Mutating a nanobody against a putative pterin-4-alpha-carbinolamine dehydratase

Target sequence: MRDRNIRVKERIKKYLKHHINMGESYRKLDNDEINIELSKLSNWELDNDRIRKTFEFKDFGDAFAFMTRMAIEVERINHHPEWFNVYNKIKVELTTHDVGGLSMYDFKLAKIMDDFEKVFL

Starting nanobody (VHH) sequence: QVQLVESGGGLVQAGGSLRLSCAVSGRTSDIKEMGWFRQAPGKEREFVATISRSDGRTLYADSVKGRFTISRDTAKNMVFLQMNSLKIEDTALYYCAVLLEWPRDGSDSTVTKWYWGQGTQVTVSS

Predicted starting complex, target first:
């Protein structure tokens, strides 16, 4: 009984430390913060509590390579896009459901996507 | 949609002043924010200052606060940046930008996006 309670408390403490240690705080951004972060991106638009961009590549191979390469970064930051691919186009939407809007993780992932887009000339 | 024309850049000695101007034309009724951003060679574009169209509230980057002043002429859709006490690290390509907001077709939602001018070069020499 005591050992189980200690392990549960330790898991809760680790969970809280993880969320505190995420740096840019795992929270809903205000409008000023959103506008500034949006200005750092290339061709993203804000739509209420989402940011979105359609990426267009030379062909399906490049589009799929982009998605495959991004999967590594998506897993690393544990933040997943809503995205839809048809041939050479990928429609991406980012939001943070847990906070009911946009967090810094949406903008971090968007910036990474912009950086990888540059690799596909 | 919109056209942005910056002017007022140039070469100035450290400690000097410049005044940047930006004329905005086209779809100007949808403007929510106007602002200035800058990009030094090899660096990411950074926020400098913004001004709200609705209430004139301003926001400044810490690096320019107290030295730069953003202002606007709402009737003419112009935005200005008065840059005083210029430093070598202020050297950059300065972009005028506007944040547009409009209804998405067939929806209750709105779309918001930044639009950028071509930029005006500011070079600060020692």
């Amino acid at each position: 009984m005591r050992d189980r309670n200690i392990r549960v408390k330790e898991r809760i403490k680790k969970y809280l430390k993880h969320h505190i240690n995420m740096g840019e705080s795992y929270r809903k951004l205000d409008n000023d913060e959103i506008n500034i972060e949006l200005s750092k991106l290339s061709n993203w638009e804000l739509d209420n509590d989402r940011i979105r961009k359609t990426f267009e590549f030379k062909d399906f191979g490049d589009a799929f390579a982009f998605m495959t390469r991004m999967a590594i970064e998506v897993e690393r930051i544990n933040h997943h896009p809503e995205w839809f691919n048809v041939y050479n186009k990928i429609k991406v939407e980012l939001t943070t459901h847990d906070v009911g809007g946009l967090s810094m993780y949406d903008f971090k992932l968007a910036k990474i996507m912009d950086d990888f887009e540059k690799v596909f000339l | 949609q919109v056209q942005l024309v910056e002017s007022g850049g140039g070469l100035v000695q450290a400690g000097g002043s410049l005044r940047l101007s930006c004329a905005v034309s086209g779809r100007t009724s949808d403007i929510k924010e106007m602002g200035w951003f800058r990009q030094a060679p090899g660096k990411e574009r950074e926020f400098v200052a913004t001004i709200s169209r609705s209430d004139g509230r301003t926001l400044y980057a810490d690096s320019v606060k107290g030295r730069f002043t953003i202002s606007r002429d709402t009737a003419k859709n112009m935005v200005f940046l008065q840059m005083n006490s210029l430093k070598i690290e202020d050297t950059a390509l300065y972009y005028c930008a506007v944040l547009l907001e409009w209804p998405r077709d067939g929806s209750d939602s709105t779309v918001t996006k930044w639009y950028w001018g071509q930029g005006t070069q500011v070079t600060v020499s020692s």

The site on the dehydratase includes a helical stretch (Asn31, Asp32, Asn35, Ile36, Leu38, Ser39), strand residues (Glu45, Leu46, Asp47, Arg52), nearby loops and the helical Lys111. Residues are numbered sequentially along each chain, not by an antibody scheme.

All structures and binding effects here are model predictions, and none comes from an experiment. Each round mutates the reference, meaning the best design so far.

1. The binder's Lys113, in CDR3, only grazes target Asn43, Trp44 and Glu45. Is the K113S variant predicted to bind better or worse than the reference?

Prediction: Much worse, and the reference stays. The variant has no reliable modelled pose. Such light contacts hardly explain the loss, though a long, positive side chain may suit the surroundings of the acidic Glu45.

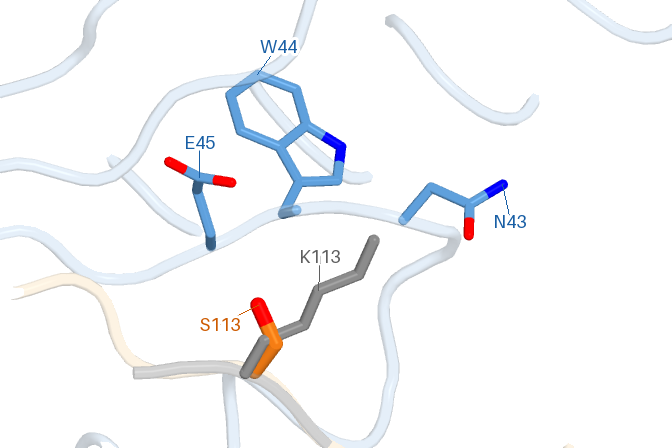
K113S beside target Asn43, Trp44 and Glu45, designs superimposed, with the old side chain gray, the new one orange and target residues blue. In every panel, a dashed line is a polar contact in that particular model; only those that persist from model to model count as bonds in the text.

2. The binder's Trp102, in CDR3, makes no lasting contact with the target. Up, down or flat: predicted binding after W102F?

Prediction: Up, and W102F enters the reference. Phe102 makes no lasting contact either, so the interface does not explain the gain. The smaller ring may help the loop settle into its bound shape.

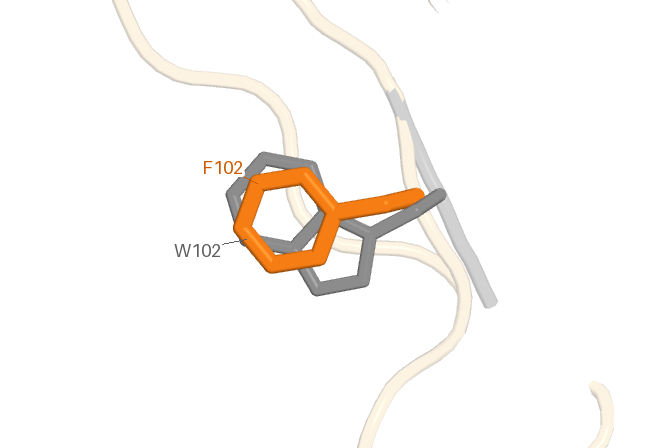
W102F, with no target residue near enough to draw.

3. The binder's Thr112, in CDR3, rests against target Leu46 and forms a backbone-to-backbone hydrogen bond with it. What is the predicted outcome of T112Y?

Prediction: No meaningful shift, so Thr112 stays. Tyrosine keeps both interactions. Elsewhere, binder Val111 gains contact with target Asp47, while binder Leu99 loses contact with target Asn35. There seems to be room for a ring here, but it finds no new partner.

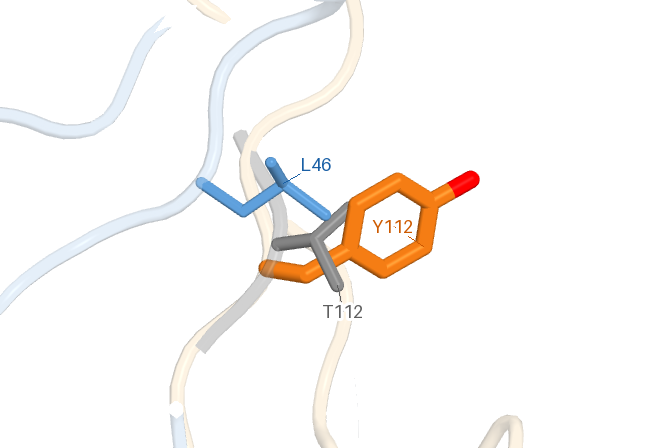
T112Y beside target Leu46.

4. The binder's Trp114, in CDR3, lies against target Asn35, Leu38 and Ser39 and hydrogen-bonds to the Asn35 backbone. If the reference acquires W114L, which way would predicted binding move?

Prediction: Sharply downward, and the mutation is dropped. No dependable pose emerges. Leucine has neither the broad face nor the ring NH of tryptophan, so it probably gives up both helix coverage and the hydrogen bond.

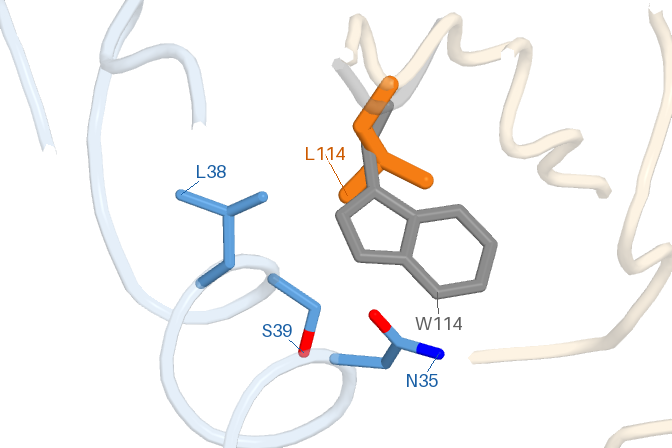
W114L beside target Asn35, Leu38 and Ser39, designs superimposed.

5. The binder's Val111, in CDR3, sits against target Glu45. Which direction does predicted binding move with V111L?

Prediction: Downward, so valine stays. Leu111 leans on target Asp47 instead. Binder Arg104 also comes to rest against Asp47 and loses its salt bridge with Glu45. The longer side chain likely disturbs the charge pairing along this strand.

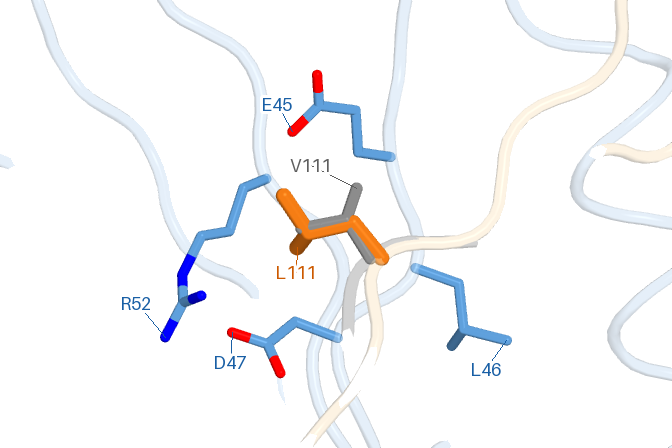
V111L beside target Glu45, Leu46, Asp47 and Arg52.

6. The binder's Arg104, in CDR3, forms salt bridges with target Glu45 and Asp47 but also lies near the positive Arg52. Is R104Y expected to bind better or worse than the reference?

Prediction: Worse, and Arg104 is kept. Tyr104 holds no stable contact with the target. Pairing with the acidic residues appears to be worth more than relief from any repulsion by Arg52.

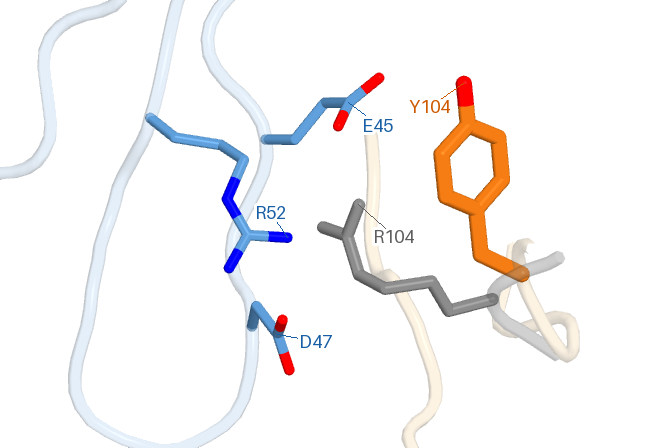
R104Y beside target Glu45, Asp47 and Arg52.

7. The binder's Trp114 covers target Asn35, Leu38 and Ser39 and hydrogen-bonds to the Asn35 backbone. Up, down or flat: predicted binding after W114F?

Prediction: Far down, leaving the reference unchanged. As with leucine, the pose is unreliable. An aromatic ring alone seems insufficient. The site may need tryptophan's size, its NH donor or both, and these variants cannot separate the two.

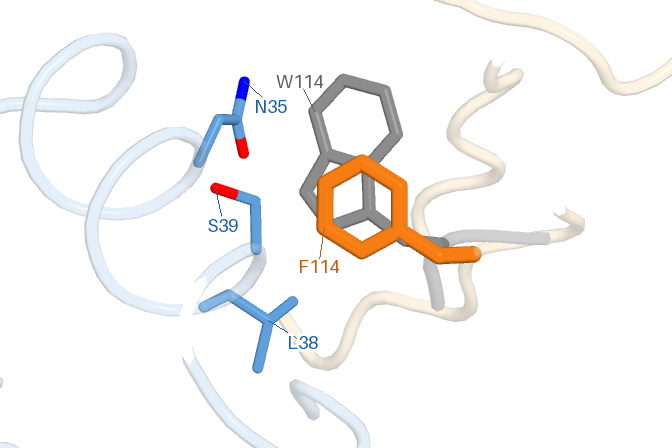
W114F beside target Asn35, Leu38 and Ser39, designs superimposed.

8. The binder's Thr112 touches target Leu46 and pairs with its backbone. What is the predicted outcome of T112R?

Prediction: An improvement, and T112R joins W102F in the reference. Arg112 preserves the Leu46 interactions and adds hydrogen bonds to target Asn31 and Asn35. Its flexible chain, tipped with donors, probably lets one residue engage both strand and helix, which threonine and tyrosine do not.

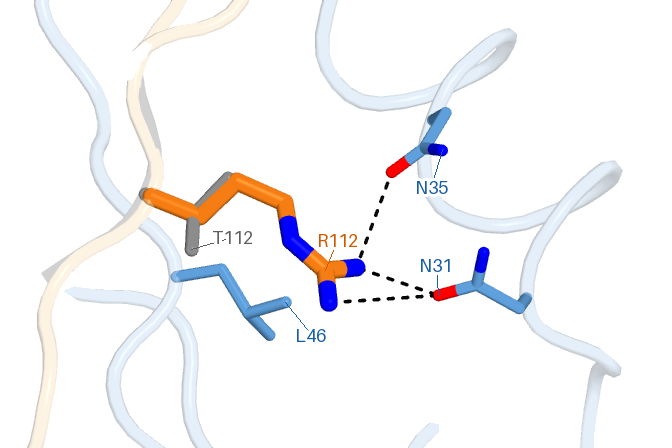
T112R beside target Asn31, Asn35 and Leu46, designs superimposed.

9. The binder's Lys32, in CDR1, has no persistent partner on the target. If the reference acquires K32Y, which way would predicted binding move?

Prediction: Upward, and K32Y is carried forward too. Tyr32 hydrogen-bonds to target Asn31. The rigid ring may hold its hydroxyl in place better than a flexible lysine holds its amine.

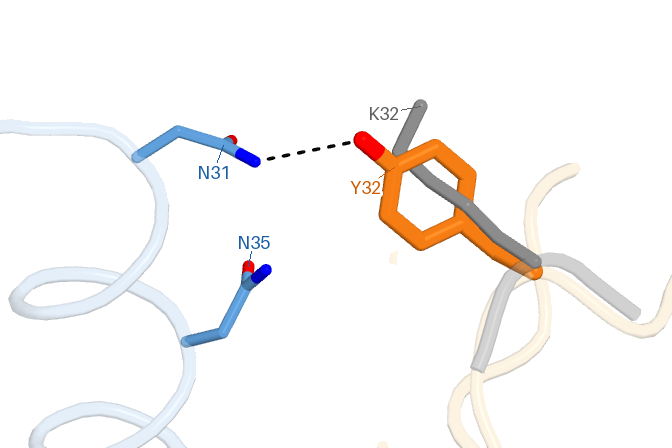
K32Y beside target Asn31 and Asn35.

10. The binder's Leu99, in CDR3, is nestled against target Asn35. Which direction does predicted binding move with L99S?

Prediction: Steeply downward, so leucine stays. Ser99 loses steady contact with the target, and a new hydrogen bond from binder Glu33 to Asn35 does not compensate. Since the Leu99 contact also lapses in round 3 with no net cost, leucine's bulk may additionally support the binder's own loop.

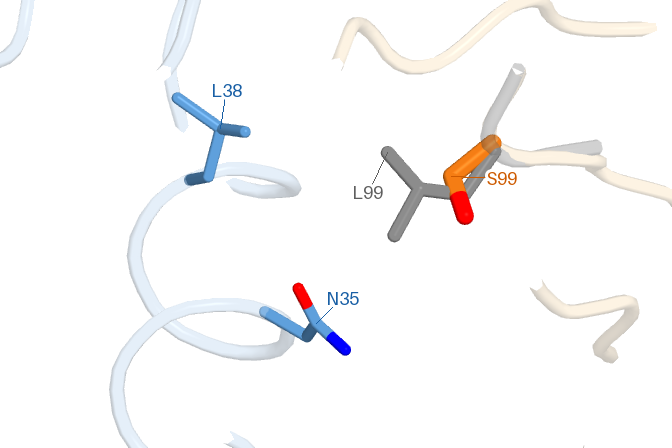
L99S beside target Asn35 and Leu38.

11. The binder's Thr110, in CDR3, just brushes target Leu46, Asp47 and Asn48. Is T110P expected to bind better or worse than the reference?

Prediction: Neither; it is about the same and is not adopted. Pro110 still skims Leu46 and Asp47. The threonine hydroxyl seems to contribute little, and the loop apparently tolerates proline's restricted backbone here.

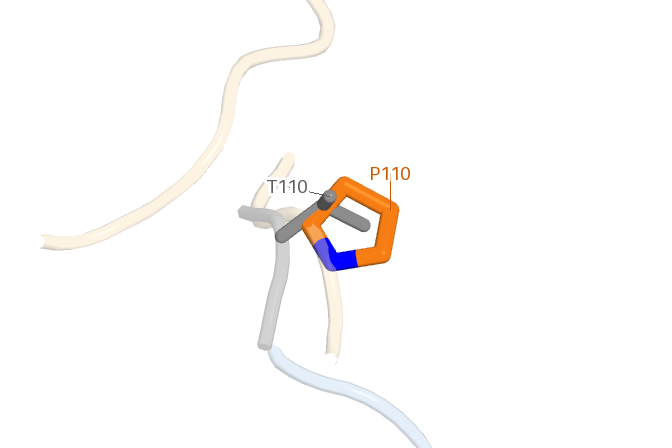
T110P, with no target residue near enough to draw.

12. The binder's Arg112 hydrogen-bonds to target Asn31 and Asn35, lies against Leu46 and pairs with its backbone. Up, down or flat: predicted binding after R112S?

Prediction: Down by a wide margin, and arginine stays. Ser112 keeps the Leu46 interactions but bonds to neither asparagine. The binder also loses Tyr32's hydrogen bond to Asn31, Arg104's salt bridge with Glu45 and Ser109's hydrogen bond to Asp47. This suggests that Arg112 helps hold neighbouring contacts in place.

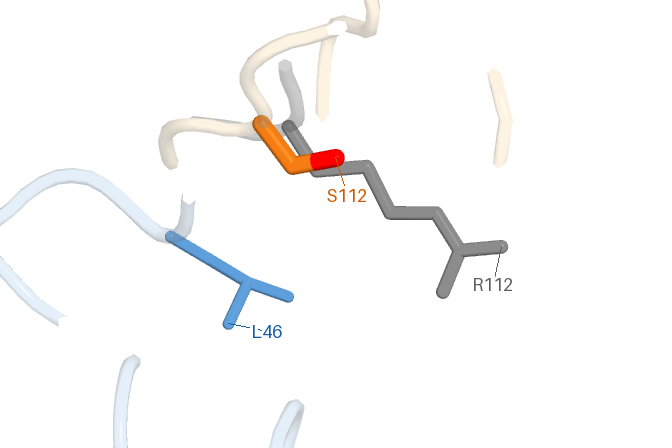
R112S beside target Leu46, designs superimposed.

13. The binder's Arg112 links target Asn31 and Asn35 through its side chain to Leu46 through its backbone. What is the predicted outcome of R112P?

Prediction: A large reduction, so the reference stands. The model finds no trustworthy pose. Proline has no side-chain donors for the asparagines, and its ring and missing backbone NH may also disrupt the pairing with Leu46.

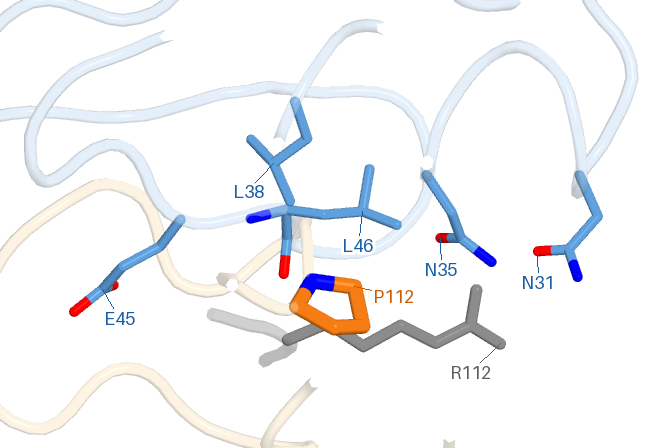
R112P beside target Asn31, Asn35, Leu38, Glu45 and Leu46, designs superimposed.

14. The binder's Thr110 makes only glancing contact with target Leu46, Asp47 and Asn48. If the reference acquires T110L, which way would predicted binding move?

Prediction: Nowhere; it stays flat, and threonine remains. Leu110 brushes the same residues just as lightly. Together with the proline result, this suggests a side chain with little part in the interface.

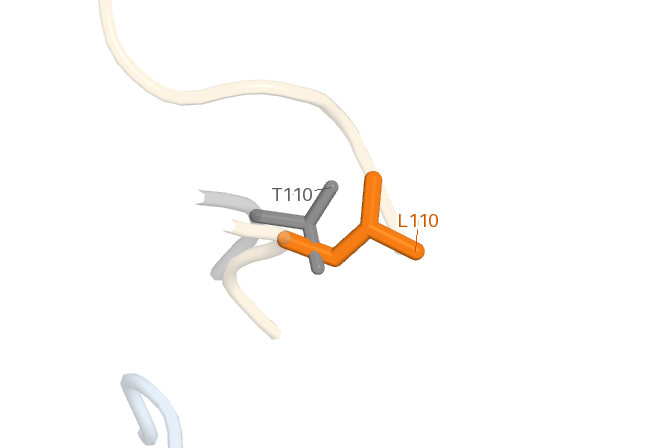
T110L, with no target residue near enough to draw.

15. The binder's Arg112 bonds to target Asn31 and Asn35 and engages Leu46. Which direction does predicted binding move with R112T, which restores the starting residue?

Prediction: Strongly downward, and Arg112 is retained. Thr112 keeps only the backbone bond to Leu46. Binder Tyr32 loses its bond to Asn31, and binder Lys113 no longer lies against Glu45. The loss exceeds the gain in round 8, perhaps because Tyr32, added since, relies on the arginine to keep its own contact.

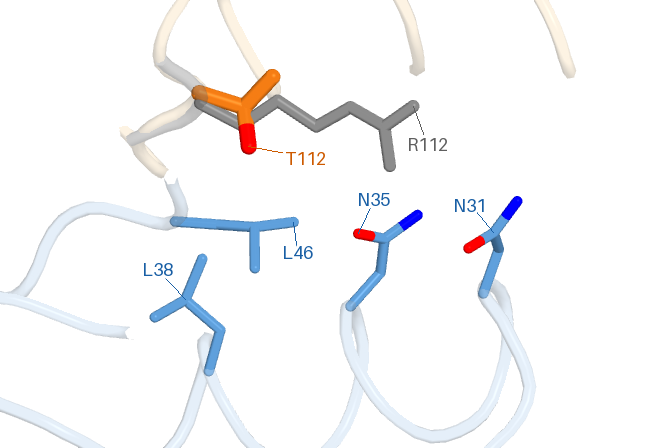
R112T beside target Asn31, Asn35, Leu38 and Leu46.

The best design overall comes from round 9 and carries K32Y/W102F/T112R. It is predicted to bind far better than the starting nanobody, and its interface is modelled with confidence.

Final sequence: QVQLVESGGGLVQAGGSLRLSCAVSGRTSDIYEMGWFRQAPGKEREFVATISRSDGRTLYADSVKGRFTISRDTAKNMVFLQMNSLKIEDTALYYCAVLLEFPRDGSDSTVRKWYWGQGTQVTVSS

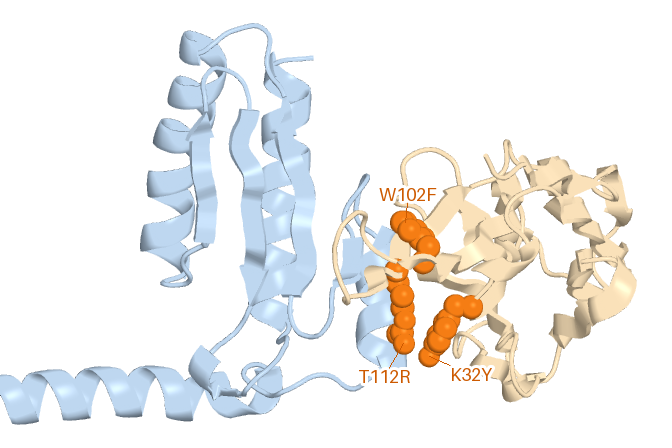
The whole final complex, with the target pale blue, the binder pale orange and the side chains that differ from the start as orange spheres.

What does this target want from a binder? Along its helix, the predictions favor tryptophan at binder position 114 and leucine at 99 for close packing, with Arg112 and Tyr32 hydrogen-bonding to the target's asparagines. Along its acidic strand, they favor the positive Arg104 and Lys113, a compact Val111, and a backbone at 112 that can pair with target Leu46. Phenylalanine is preferred to tryptophan at 102, while 110 tolerates both proline and leucine without gain.

The binder's framework adds modelled contacts that no round tests: Phe37, Arg45 and Trp116 meet target Ser39, Phe47 meets Ile36, and Glu44 pairs with Lys111. So does CDR2, where Arg57 and Leu59 meet target Asp32.

The predictions argue against shrinking binder residues 99, 113 or 114, lengthening 111, removing the charge at 104, or replacing Arg112 with a short side chain or proline.